A phenylalanine on one of the target's β-strands offers an aromatic ring at one end of the site, which runs along that strand and across to a neighboring helix. The target is a bacterial secondary thiamine-phosphate synthase enzyme, and the binder is a 63-residue minibinder. All structures and binding changes here are computed predictions, with nothing measured at the bench.

Target sequence: MTASTVDLHLFPKAGCDLIDITDQVKQAVKNNHAHQGVVHVFSPHTTTAIRINENDPGLLKDFKDNLARTIPTTADYAHNKIDPRQNARAHLASLLYGASESIPVNDGQLTLGQWQSIFFIDFDGGRSEGRHVIINIMAA

Starting binder: MKKVSKEELLKLLKTGKYFIFSQTVEDENGKKYTLWELFEKIKDENGKEVETKPTFLVVEENQ

The binder's first strand pairs with the target strand, I20 making a backbone hydrogen bond with target H9 and S22 with target D7. Binder F21 lies between the target's strand and helix, while binder L13 and K14 rest against target F11. This is the initial working design.

The first candidate, F21→H, gives a large predicted loss. The binder's phenylalanine lies against target V6, L8, Q24 and Q27, and with histidine no reliable bound arrangement emerges. A polar ring is probably a poor partner for the aliphatic V6 and L8, and F21 stays.

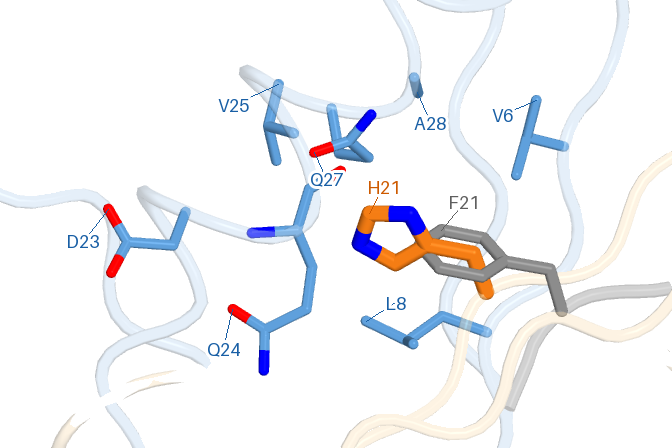
Binder F21→H among target V6, L8, Q24 and Q27, with the old side chain gray, the new one orange and target residues blue. Here and below, any dashes link polar atoms that lie close in one sampled model; the description keeps to bonds found in a majority of the models.

F19→Y/S22→V is strongly disfavored by the calculation. Binder F19 touches target Q24, and S22 hydrogen-bonds to target H9 besides pairing with D7. The candidate adds a hydroxyl at one position, removes one at the other, and cannot be placed with confidence. Either change could be responsible, and neither is kept.

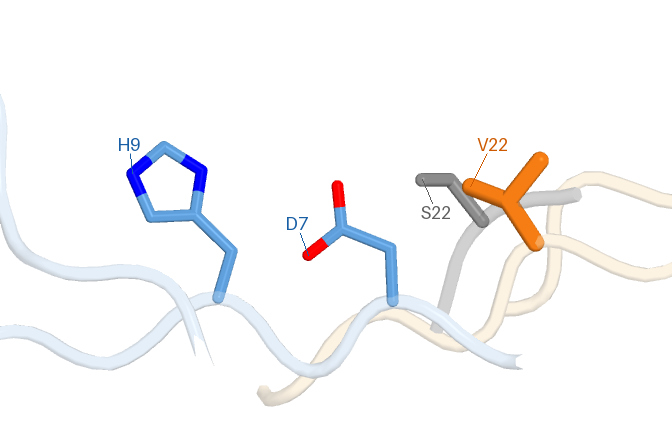
Binder S22→V beside target D7 and H9.

With L13→A/T34→R, predicted affinity is higher. Alanine still reaches target F11, as leucine does. On the binder's second strand, T34 has no lasting contact, whereas the long, positive arginine forms a salt bridge with target D7. That charge pair is a plausible contributor, though the changes are not separated here. Both enter the working design.

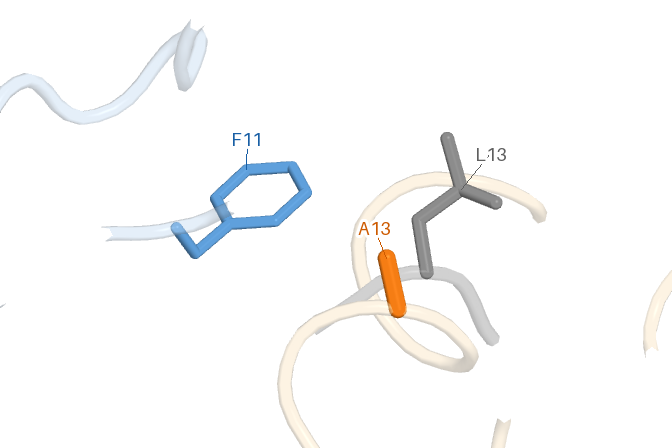
Binder L13→A next to target F11.

R34→Q/E51→Q is expected to reduce affinity. Two salt bridges disappear, binder R34 with target D7 and binder E51 with target K30. Q34 finds no steady partner, while Q51 touches target Q27 and hydrogen-bonds to K30. Binder K14 also loses its hydrogen bond to the backbone of target S128. Neutral amides seem an inadequate substitute for at least one of the charges, so both charges stay.

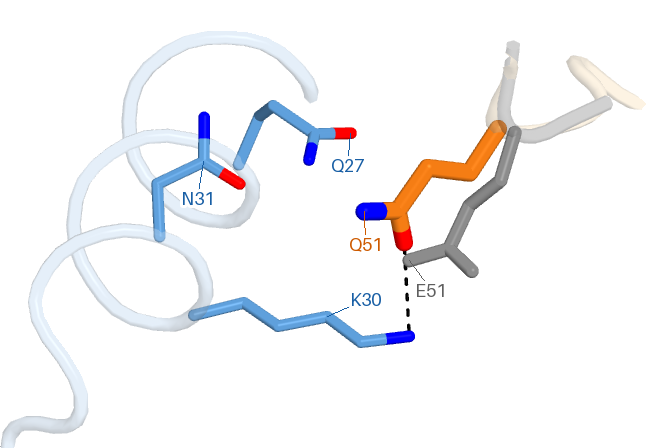
Binder E51→Q with target Q27, K30 and N31.

I20→L/F21→V leaves predicted affinity about the same. Leucine preserves both the backbone pairing and the packing with target H9. Valine only grazes the target strand from V6 to H9, where phenylalanine sits firmly against target V6, L8 and Q24. A smaller nonpolar residue thus appears tolerable, at least alongside L20, but the working design is unchanged.

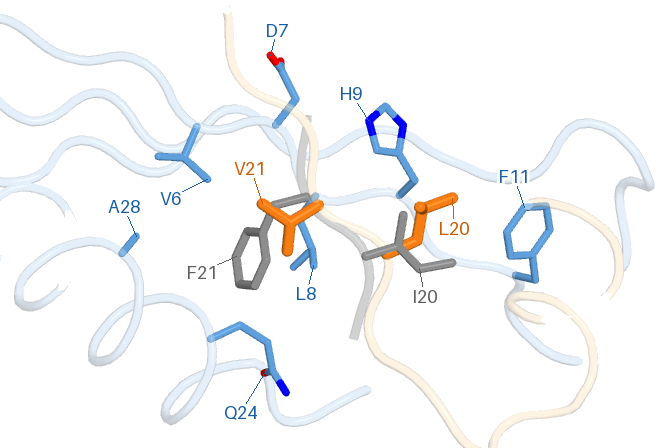
Binder I20→L/F21→V along target V6, D7, L8 and H9.

L10→K, in the binder's first helix, brings a predicted loss. Leucine lies against target F11, and lysine makes no persistent contact. Binder K14 also lets go of target F11 and S128, suggesting that the leucine helps seat this helix. The change is dropped.

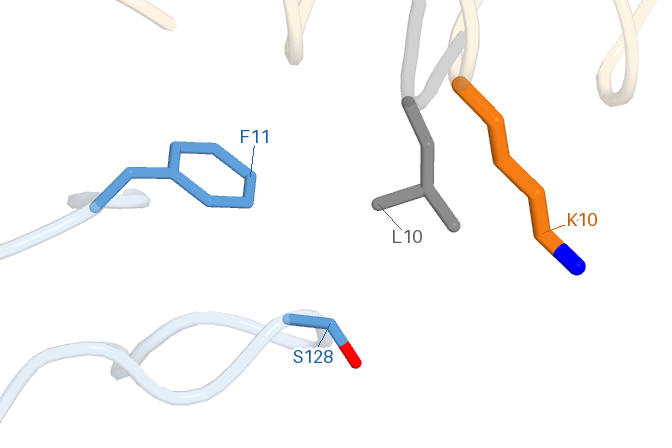
Binder L10→K near target F11 and S128.

K14→W is predicted to stabilize the complex. Tryptophan retains the lysine's contact with target F11 and its hydrogen bond to the S128 backbone, and adds packing against S128. Binder L10 now reaches target E129 as well. The indole's broad face and hydrogen-bond donor may suit this meeting of strand and loop. W14 is carried forward.

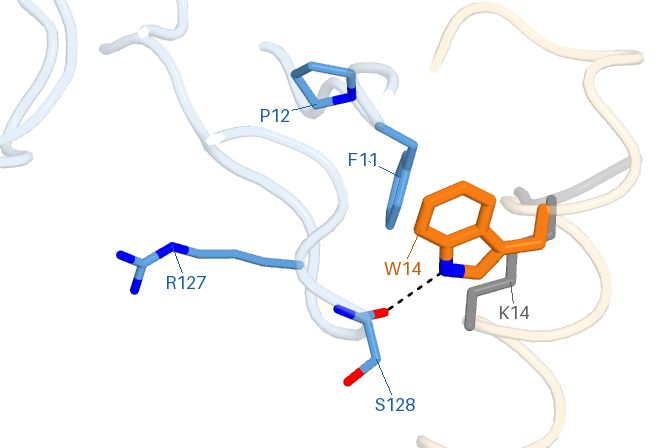
Binder K14→W with target F11, P12, R127 and S128.

For T52→L, predicted affinity is much lower. Threonine on the binder's third strand has no regular partner, while leucine meets D23, Q24 and Q27 on the target helix. Elsewhere, however, binder L10 leaves target F11 and E129, and W14 loses its hydrogen bond to target S128. The new packing may shift the binder at the expense of its helix contacts. T52 stays.

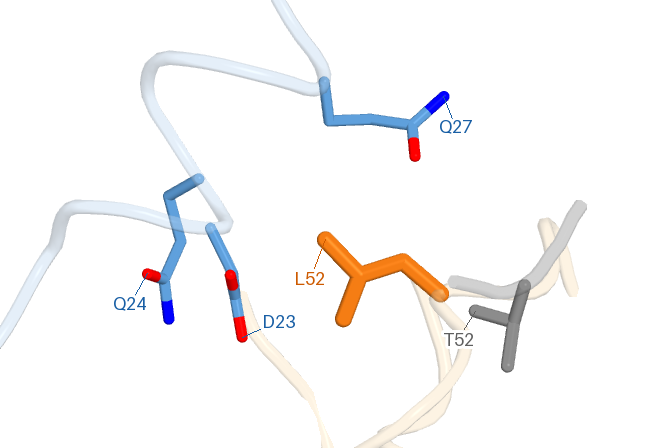
Binder T52→L by target D23, Q24 and Q27, with the old binder overlaid on the new pose.

The calculation strongly disfavors S22→D. Serine pairs with the backbone of target D7 and both touches and hydrogen-bonds to H9, whereas aspartate yields no dependable complex. Repulsion between its carboxylate and target D7 is a likely reason, and the serine is retained.

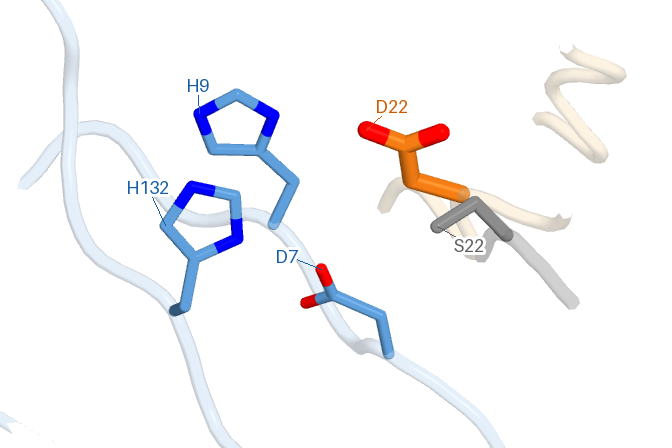
Binder S22→D near target D7, H9 and H132.

L10→K, now in the presence of W14, produces a large predicted loss. Leucine's contacts with target F11 and E129 vanish, and lysine replaces neither. Binder A13 comes away from F11, and W14 loses both its packing and its hydrogen bond at target S128. Again the helix seems to loosen, and the candidate is set aside.

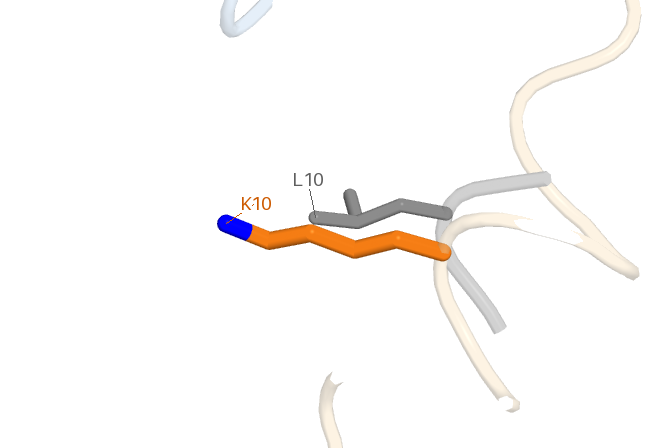
Binder L10→K, with the old binder overlaid on the new pose and no target residue near enough to draw.

E49→I is predicted to destabilize the complex. This binder loop position hardly meets the target, brushing Q24 as glutamate and D23 as isoleucine. Binder L10 loses target F11 and E129, and W14 loses its hydrogen bond to target S128, but the local contacts do not explain why. The working design keeps E49.

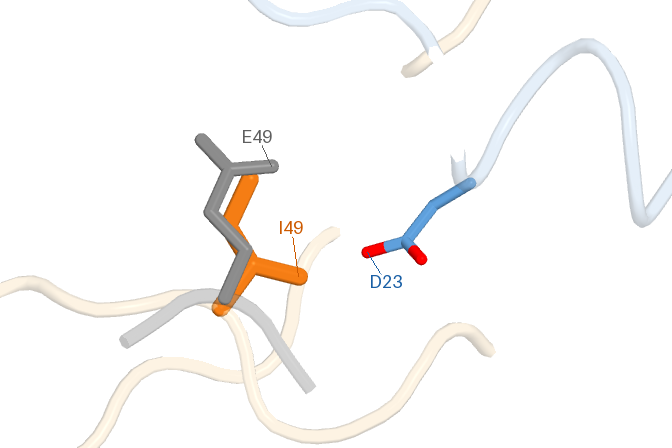
Binder E49→I near target D23, with the old binder superimposed on the new pose.

L10→K/F39→W/E49→I/V50→L is expected to enhance affinity. Binder F39 only skims target Q27 and N31, whereas the larger tryptophan settles against Q27, and binder F19 gains target L8 and L10. Binder K10, I49 and L50 make no steady contacts, so position 10 gives up target F11 and E129. Binder W14 also loses F11 and its hydrogen bond to target S128, and F21 loses target Q27.

Two of these changes are disfavored singly, so their effect appears to depend on their company. Better packing by the binder's strands may offset the losses at its helix, but no single change can take the credit. All four join the working design.

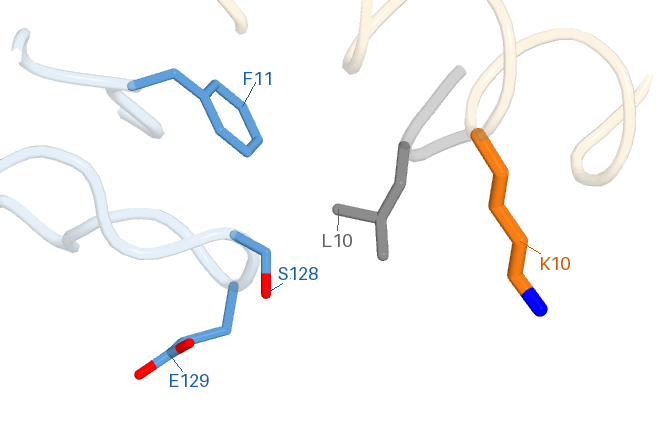
Binder L10→K with target F11, S128 and E129.

F21→T lowers predicted affinity sharply. Threonine still touches target V6 and L8 but no longer reaches Q24. Binder F19 loses target L8, and a new hydrogen bond from binder T52 to target Q24 evidently does not compensate. Since the similarly sized valine is tolerated in an earlier background, polarity may matter more than size. F21 remains.

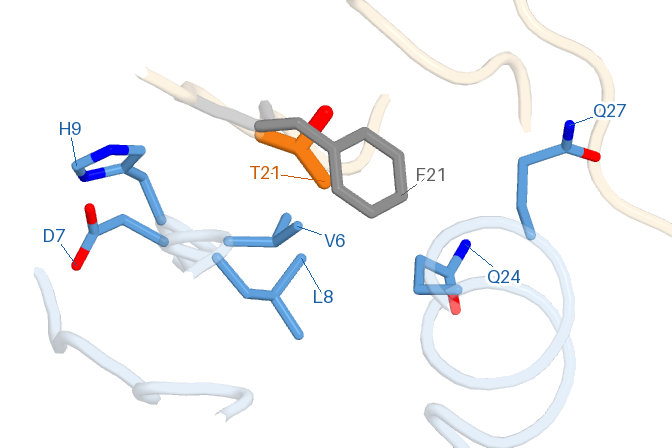
Binder F21→T among target V6, L8, Q24 and Q27.

W14→K/K41→M/T52→L/F56→G gives a large predicted gain. Binder W14 by now touches only target S128, and lysine restores both the F11 contact and the hydrogen bond to the S128 backbone. L52 lies against target D23 and Q27, where threonine merely brushes Q24. M41 makes a new, faint contact with target Q24, and position 56 has no steady contact before or after. Binder K10 also reaches target F11, and F21 adds target Q27 and A28, though F19 loses target L10.

Unlike T52→L alone, this combination engages both ends of the site at once, which may explain the gain. The individual contributions are unresolved, and all four changes are carried forward.

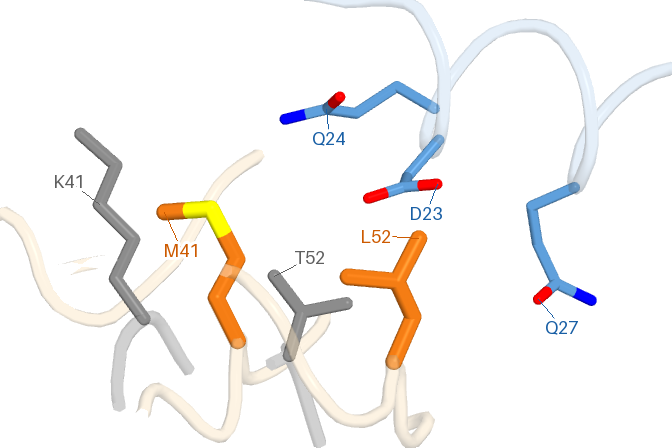
Binder K41→M/T52→L beside target D23, Q24 and Q27.

A13→K/F21→H/S22→D/Q23→I is heavily disfavored by the calculation. In the working design, A13 touches target F11, F21 spans the target's strand and helix, S22 bonds to target D7 and H9, and Q23 hydrogen-bonds to target N32. The candidate has no trustworthy placement. F21→H and S22→D each have that effect alone earlier, so little can be inferred about the other two changes, and none is kept.

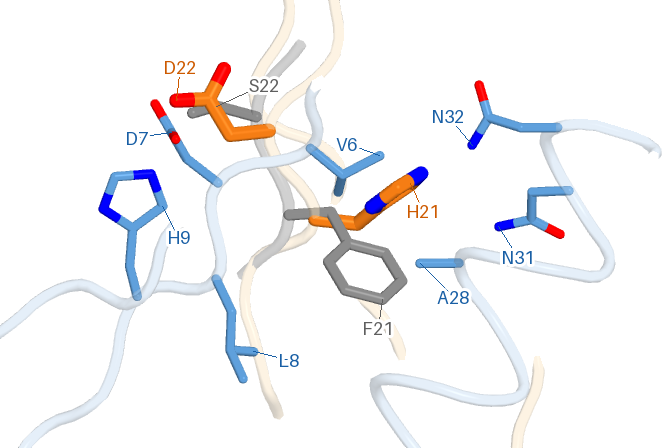
Binder F21→H/S22→D near target V6, D7, L8 and H9, with the candidate overlaid on the earlier pose.

Predicted affinity is lower with K3→E/F21→I/R34→I/L38→A. Of the phenylalanine's target partners, I21 keeps only V6, and I34 cannot form the salt bridge to target D7. Binder positions 3 and 38 have no lasting contact in either form. The reduced packing and missing charge pair are the likeliest costs, and the working design stands.

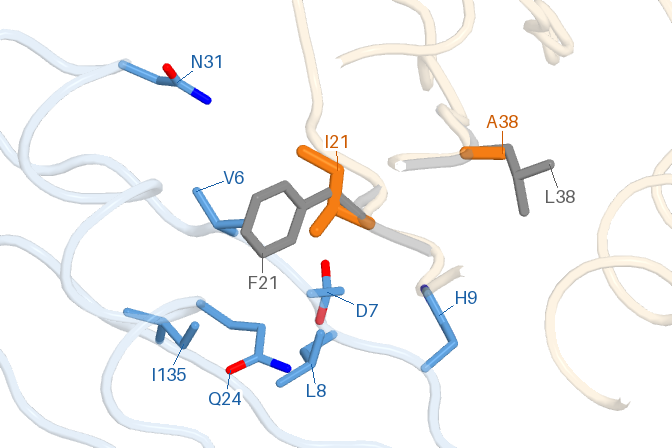
Binder F21→I/L38→A with target V6, L8, Q24, N31 and I135.

A13→V/F21→I/S22→T/R34→N is expected to reduce affinity greatly. No bound arrangement is reliable enough to show new contacts. The changes put β-branched side chains where the binder meets target F11, V6 and H9, and remove the charge facing target D7. Several disturbances may add up, and the candidate is discarded.

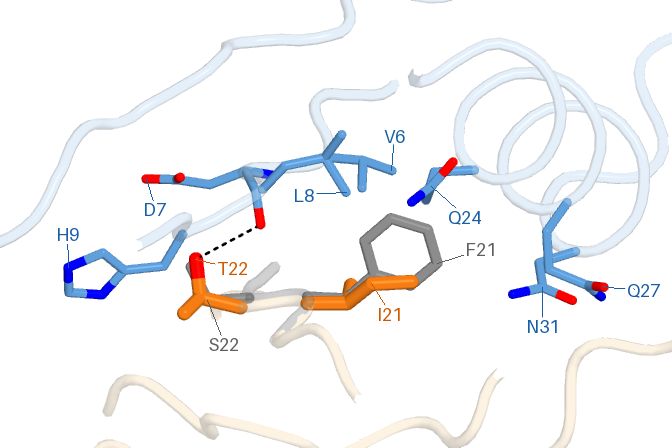
Binder F21→I/S22→T along target V6, D7, L8 and H9.

F21→G/Q23→D/I49→R/L52→K results in a large predicted loss. Glycine removes the central ring, aspartate replaces the amide bonded to target N32, and positive charges replace the nonpolar side chains resting on target D23. The binder's placement becomes uncertain, and any attraction to D23 apparently cannot make up for the lost packing. These changes are not adopted.

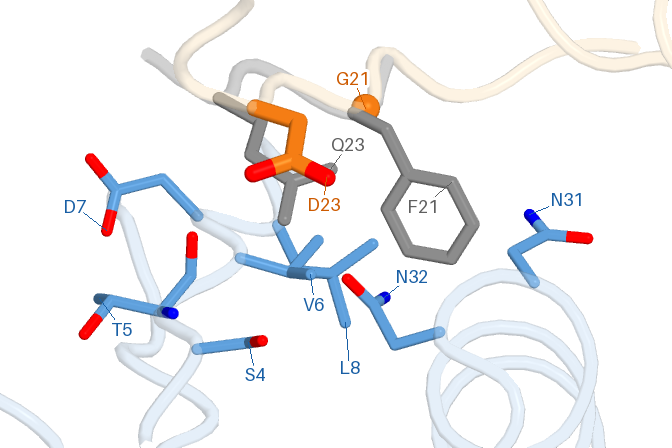
Binder F21→G/Q23→D near target V6, L8, N31 and N32, with the candidate overlaid on the earlier pose.

The best design overall is the one produced by W14→K/K41→M/T52→L/F56→G. It differs from the start by L10→K/L13→A/T34→R/F39→W/K41→M/E49→I/V50→L/T52→L/F56→G, with much higher predicted affinity and a confidently modelled interface.

Final binder: MKKVSKEELKKLAKTGKYFIFSQTVEDENGKKYRLWELWEMIKDENGKILELKPTGLVVEENQ

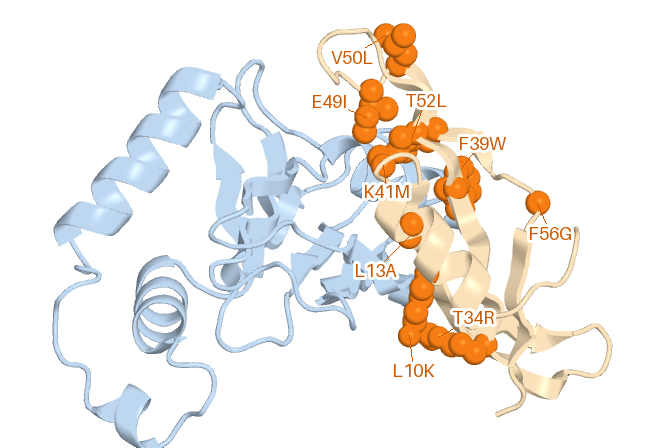
The whole final complex, with the target pale blue, the binder pale orange and side chains that differ from the start as orange spheres.

The predictions favor a binder that pairs its backbone with target D7 and H9 through positions 22 and 20. Serine suits position 22, where it also hydrogen-bonds to H9, while an aliphatic residue at 20 and binder W36 cover that histidine. Position 21 calls for a nonpolar side chain, with phenylalanine spanning target V6, L8, Q24, Q27 and A28, and binder F19 alongside. Arginine at 34 complements target D7, although it is only ever varied with other changes.

On one flank, the favored design surrounds target F11 with binder K10, A13 and K14, the last also bonding to the target S128 backbone. On the other, nonpolar W39, I49 and L52 lie along the target helix at D23, Q27 and N31, and binder Q23 bonds to target N32. The calculations argue against polar residues at binder position 21, a negative charge at 22, and packing on the target helix that is gained in isolation while the opposite flank loosens. Choices at binder positions 10, 14, 49 and 52 appear to depend on the surrounding sequence and are best judged in combination.